# Fitting a minibinder to the ATPase epsilon chain

How can a small helical protein grip a face of beta strands where nonpolar side chains lie beside polar and charged ones? It has to cover the first kind without stripping the others of water for no return. That was the problem posed by the epsilon chain of the F-type H+-transporting ATPase from Acholeplasmataceae.

Target sequence: MKLEVIGQQGIKYQETIDYAVILKKEGEFAILDKHVQTLTTVHNEFIKLVQNDLVFYLYVQSGAVVYKDRLLRIFAMSAELARSKEDAVKLVTRIEKEASEKAKKQNVDYSQLEKELREQITKAKAGHI

Starting binder: MTRKELEEFKDRVYIRMRRQGFKENDVEFVIDWLQETGDMVEMSEEQGERIVEVFMEGMASQN

Structure prediction before any mutation:
Amino acid sequence: MKLEVIGQQGIKYQETIDYAVILKKEGEFAILDKHVQTLTTVHNEFIKLVQNDLVFYLYVQSGAVVYKDRLLRIFAMSAELARSKEDAVKLVTRIEKEASEKAKKQNVDYSQLEKELREQITKAKAGHI
Amino acid sequence: MTRKELEEFKDRVYIRMRRQGFKENDVEFVIDWLQETGDMVEMSEEQGERIVEVFMEGMASQN
């Protein structure tokens, strides 16, 4: 399928991928080539992207995913791409640090959420065998 | 939504967002996205409203 990631400044990223998995808080949602058309929102969630056995991750703060006929289109106000597991962990750590610095002023604890996200990423990789 | 219904929905979204103080460029981004999505898949008014809410929340948090 073709992937297009579209931000407020136009297309940010275009690739051919095999499939995608939306790592929603309520559960994983996989999109493969034969998937029916779909439209779903994403809010502070990861999208796992698989290309020729390579795995990379897109973190979307506010956006939506549209799929039809081998075109996967992701509209995002803010999205960050990680091309490896190491970079995905680094991205999550950076987001957690920035959120923690803001939370000192707002009495909000994001550390448990980030832990759950890391566990989901690790579990998905461990299940590939 | 039909094409006519989508145009009317986009007009209501434009008016609502501008009335709430969103900038023209931000409103146009949402409108363009709704159009591109409606051209690609059949989108219900409920789905469109959920999308608009997500973007309005994201834009407001940047304030």
């Amino acid at each position: 399928m073709k992937l297009e990631v579209i931000g407020q400044q136009g297309i940010k990223y275009q690739e051919t991928i095999d499939y995608a998995v939306i790592l929603k808080k309520e559960g994983e949602f996989a999109i493969l080539d034969k998937h029916v058309q779909t439209l779903t929102t994403v809010h502070n969630e990861f999208i796992k992207l698989v290309q020729n056995d390579l795995v990379f991750y897109l973190y979307v703060q506010s956006g939506a995913v549209v799929y039809k006929d081998r075109l996967l289109r992701i509209f995002a106000m803010s999205a960050e791409l990680a091309r490896s597991k190491e970079d995905a962990v680094k991205l999550v750590t950076r987001i957690e640090k920035e959120a923690s610095e803001k939370a000192k002023k707002q009495n909000v604890d994001y550390s448990q959420l980030e832990k759950e996200l890391r566990e989901q990423i690790t579990k998905a990789k461990a299940g590939h065998i | 939504m039909t094409r006519k219904e989508l145009e009317e929905f986009k007009d209501r979204v434009y008016i609502r967002m501008r009335r709430q103080g969103f900038k023209e460029n931000d409103v146009e981004f949402v409108i363009d996205w709704l159009q591109e999505t409606g051209d690609m898949v059949e989108m219900s008014e409920e789905q469109g409203e959920r999308i608009v809410e997500v973007f309005m929340e994201g834009m407001a948090s940047q304030n």

All the structures and binding effects here were computed, not measured. Every substitution was made in the binder, each time in the best design so far.

## 1. Phenylalanine in place of Met59

Met59, on the binder's third helix, lay against target Met77. The phenylalanine mutant was predicted to bind about as strongly. Its ring met the same partner, apparently an even trade of nonpolar groups, and methionine stayed.

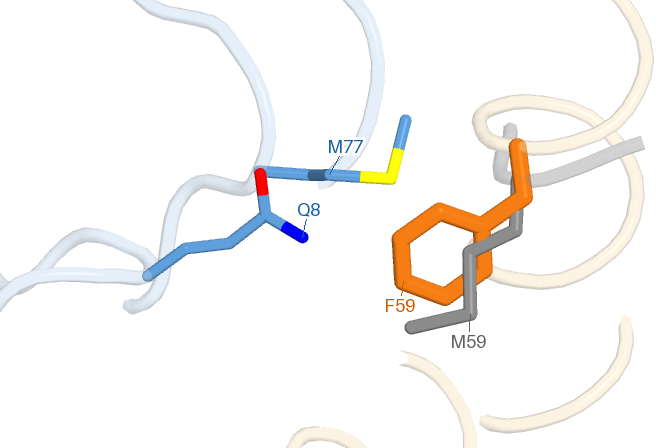
Phenylalanine (orange) in place of Met59 (gray), with target Gln8 and Met77 (blue). In every panel, a dashed line is a polar contact in that particular model; the text counts only contacts that most of the models share.

## 2. Tyrosine in place of Phe55

Phe55 covered target Gly63, Phe75 and Met77. Against the best design so far, tyrosine roughly tied on predicted binding and was not kept. It retained Met77 and hydrogen-bonded to target Gln8, but binder Asp26 lost its own bond to Gln8, perhaps cancelling the gain.

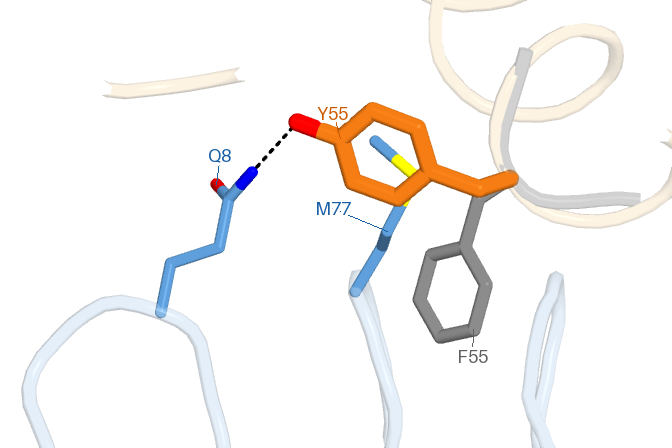
Tyrosine in place of Phe55 near target Gln8 and Met77, with the old binder overlaid on the new pose.

## 3. Aspartate in place of Val41

Val41, in a binder loop, touched target Gln37, Val66 and Lys68. With aspartate, predicted affinity fell sharply. No reliable pose emerged, but burying a carboxylate beside Val66 may have cost more than the lysine could repay.

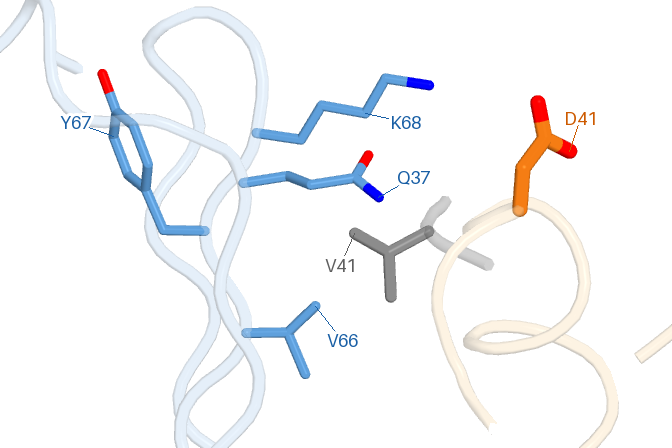
Aspartate in place of Val41, overlaid on the earlier pose near target Gln37, Val66 and Lys68.

## 4. Valine in place of Met40

From the second helix, Met40 reached target Val66, Tyr67, Lys68 and Leu71, with a backbone hydrogen bond to Lys68. What followed from valine was a predicted impairment of binding. The mutant's placement was uncertain; a short, branched side chain presumably could not span that patch.

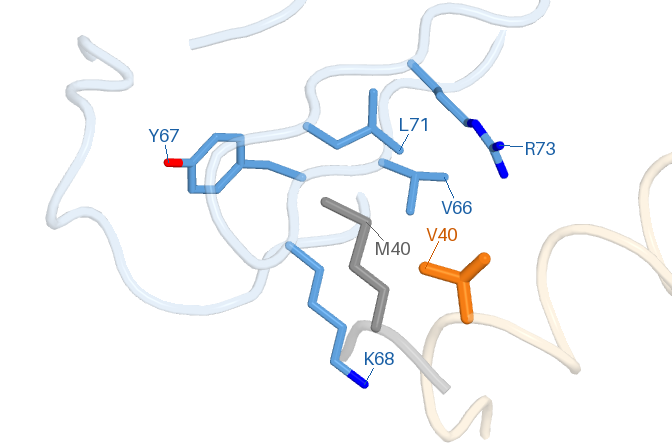
Valine in place of Met40, with target Val66, Tyr67, Lys68 and Leu71.

## 5. Arginine in place of Phe55

Phe55 still rested on target Gly63, Phe75 and Met77. With arginine there, the binder was predicted to bind worse. It could not be placed with confidence, though a charge would be expected to suit this nonpolar surface poorly.

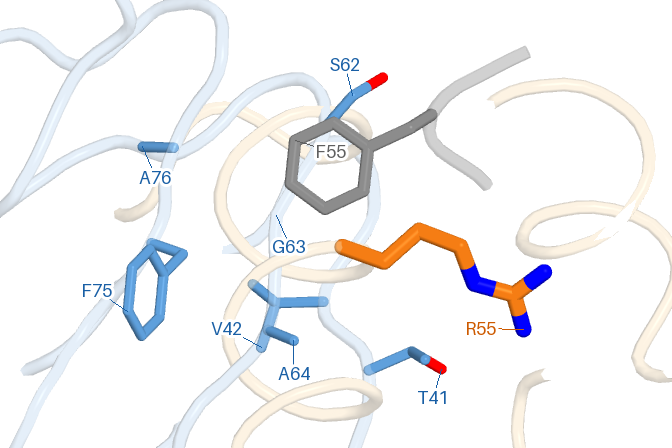
Arginine in place of Phe55, overlaid on the earlier pose near target Gly63, Ala64 and Phe75.

## 6. Asparagine in place of Asp26, glutamine in place of Glu36

On the second helix, Asp26 hydrogen-bonded to target Gln8, and Glu36 leaned on target Phe75. This mutant was predicted to be the stronger binder, and both substitutions were carried forward.

Asn26 had no steady partner, Gln36 stayed on Phe75, and binder Trp33 gained target Ile6, Gly7 and Ala76. Neutral amides may have been cheaper to bury than carboxylates, but neither substitution could be credited alone.

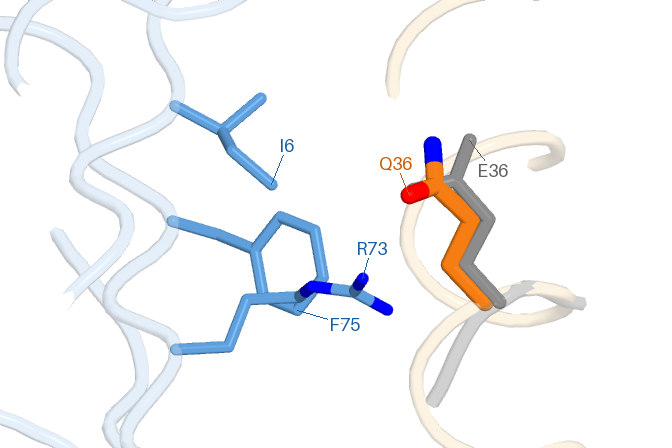
Glutamine in place of Glu36 near target Ile6, Arg73 and Phe75, with the old binder overlaid on the new pose.

## 7. Phenylalanine in place of Met59

In this new background, Met59 still touched target Met77. The phenylalanine mutant was predicted to bind less strongly. The ring added target Gln8, but binder Trp33 traded its recently gained partners for target Ala64. A previously neutral substitution may thus have become costly by shifting the fit elsewhere.

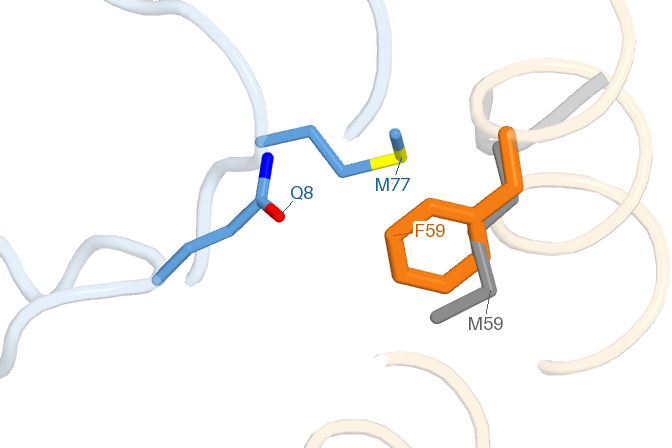
Phenylalanine in place of Met59, with target Gln8 and Met77.

## 8. Tryptophan in place of Thr37, isoleucine in place of Met43

Thr37 sat against target Leu39 and Val66, and Met43, in the loop, shared Leu39. Against the best design so far, the pair lost heavily on computed binding. No trustworthy pose resulted. The indole may have been too bulky, though losing the flexible methionine could also have mattered.

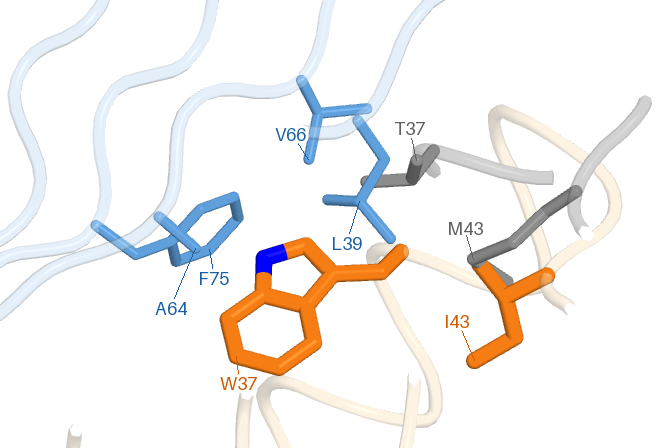
Tryptophan in place of Thr37 and isoleucine in place of Met43, with target Leu39, Ala64, Val66 and Phe75.

## 9. Tryptophan in place of Gln36, leucine in place of Phe55

Gln36 touched target Phe75, while Phe55 spanned target Ser62, Gly63, Phe75 and Met77. The mutant's computed affinity was lowered. Trp36 kept Phe75, but Leu55 reached only Met77. That shrunken coverage was a possible cause, although the substitutions were not tested separately.

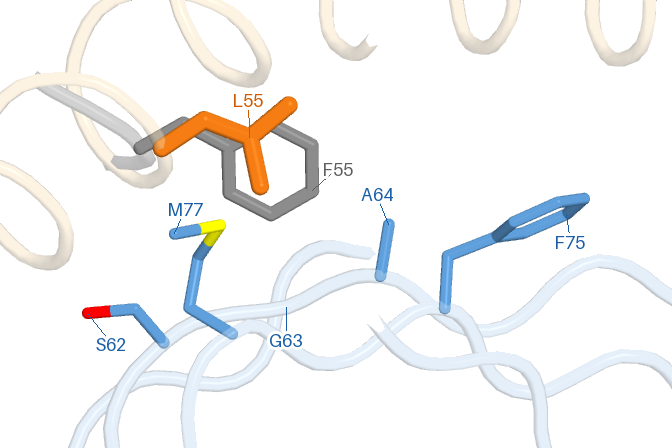
Leucine in place of Phe55, with target Ser62, Gly63, Phe75 and Met77.

## 10. Arginine in place of Phe55

Phe55, with those same partners, was again exchanged for arginine. The predicted result was a severe impairment of binding. The geometry remained unresolved, but the likely difficulty was once more a water-loving charge where a nonpolar ring had lain.

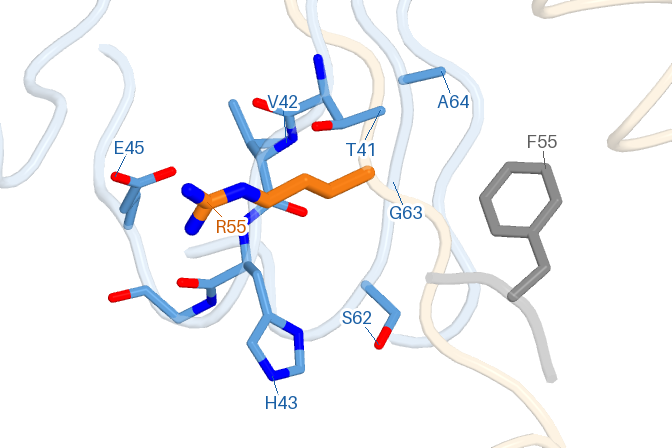
Arginine in place of Phe55, overlaid on the earlier pose near target Thr41, His43, Ser62 and Gly63.

## 11. Isoleucine in place of Gln47

Gln47, on the third helix, contacted target Leu39. With isoleucine in place, the binder was computed to bind worse. Leu39 remained its partner, while binder Trp33 lost target Gly7, Ala76 and Met77. The local contact did not explain the result.

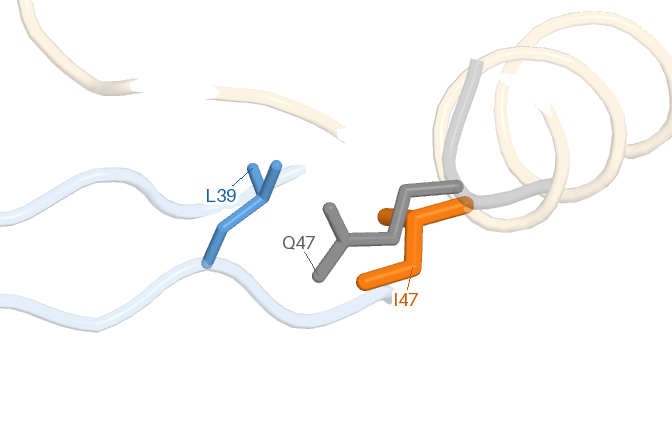
Isoleucine in place of Gln47 near target Leu39, with the old binder overlaid on the new pose.

## 12. Tyrosine in place of Trp33, methionine in place of Phe55

Trp33 bridged target Ile6, Gly7 and Gln8 to Phe75, Ala76 and Met77, sharing Phe75 and Met77 with binder Phe55. This mutant was modelled as much the weaker binder.

Tyr33 touched only target Ala64 and Phe75, Met55 lost target Ser62, and binder Thr37 left target Val66. The interface seemed to loosen broadly, with neither substitution identifiable as the cause.

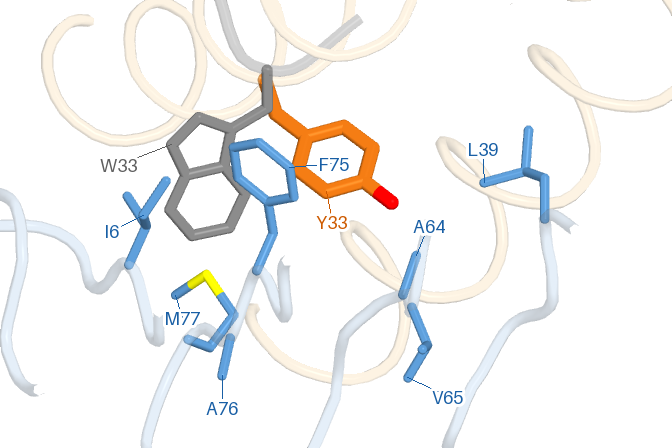
Tyrosine in place of Trp33, with target Ile6, Ala64, Phe75 and Met77.

## 13. Tyrosine in place of Val54

Val54, on the third helix, nestled against target Thr41 and Ser62, with a backbone hydrogen bond to the serine. The tyrosine mutant was predicted to bind less strongly.

Tyr54 hydrogen-bonded to target His43 and the backbone of target Val42, but the Ser62 bond vanished and binder Trp33 lost contacts. Accommodating the ring may have cost more than the new bonds returned.

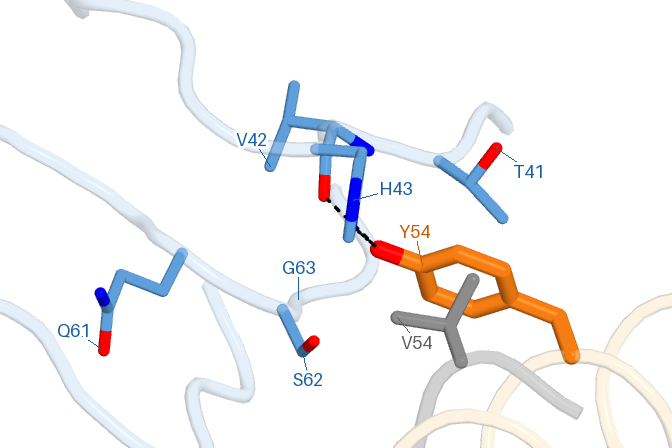
Tyrosine in place of Val54, with target Thr41, Val42, His43 and Ser62.

## 14. Arginine in place of Val54

The same valine, beside target Thr41 and Ser62, next became arginine. Against the best design so far, it lost on predicted binding. Arg54 kept Thr41 and the backbone bond but no longer nestled against Ser62, and binder Trp33 shifted again. Both mutants suggested that this spot suited a compact side chain.

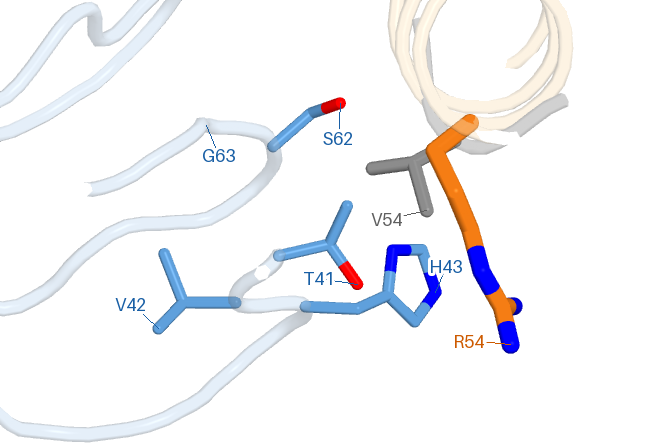
Arginine in place of Val54, with target Thr41, His43 and Ser62.

## 15. Arginine in place of Glu57

One helical turn along, Glu57 lay against target His43 and hydrogen-bonded to it. With arginine, predicted affinity was raised, and the substitution was kept.

Arg57 made the same kinds of contact, and binder Phe55 gained target Ala64. The contacts offered no clear explanation, though a flat guanidinium group can pair well with a histidine ring.

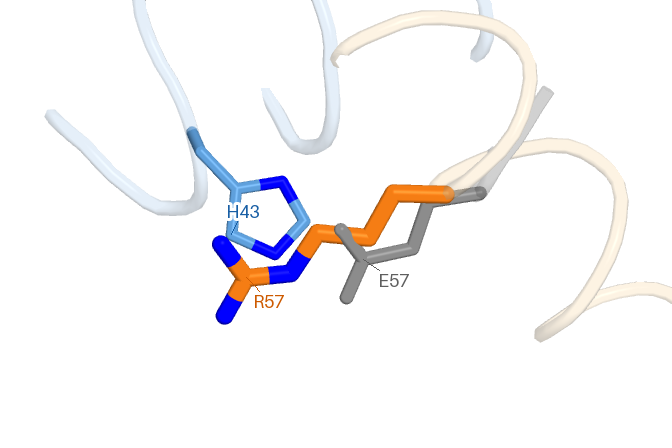
Arginine in place of Glu57, with target His43.

## 16. Valine in place of Trp33

Trp33 now touched target Gly7, Gln8, Phe75, Ala76 and Met77. What followed from valine was a predicted enhancement of binding, and it too was kept.

Val33 touched only Phe75, while binder Phe29 took over target Gly7, Ala76 and Met77. Removing the indole may have let this neighboring ring settle onto the surface.

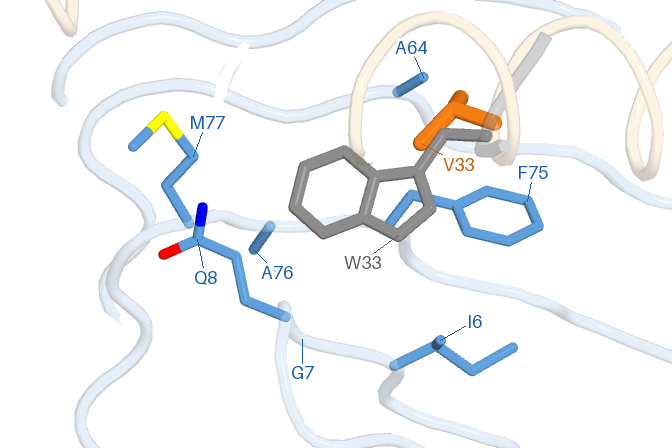
Valine in place of Trp33, with target Gly7, Phe75, Ala76 and Met77.

## What this target wants from a binder

The best design overall carried Asn26, Val33, Gln36 and Arg57. It had a confidently modelled interface and was predicted to bind far better than the start.

Final binder: MTRKELEEFKDRVYIRMRRQGFKENNVEFVIDVLQQTGDMVEMSEEQGERIVEVFMRGMASQN

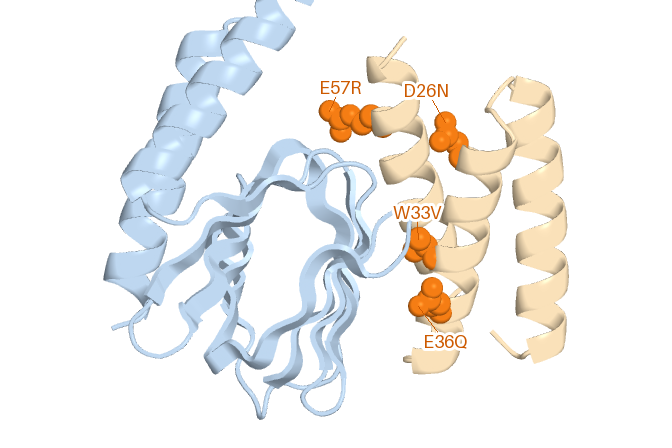
The final complex, with the target pale blue, the binder pale orange and side chains that differ from the start as orange spheres.

The predictions favored a nonpolar center: an aromatic ring at binder position 55 over target Gly63, Phe75 and Met77, with binder Phe29 nearby and a small valine at 33. They favored long Met40 and nonpolar Val41 against target Val66 and Lys68, and compact Val54 against target Thr41 and Ser62. Binder Thr37, Met43, Gln47 and Ile51 covered target Leu39.

Around that center, they favored neutral amides at binder positions 26 and 36, tested only together, and arginine at 57 facing target His43. They disfavored aspartate at binder position 41, arginine at 55, valine at 40, isoleucine at 47 and bulk at 54, even when that bulk brought new hydrogen bonds.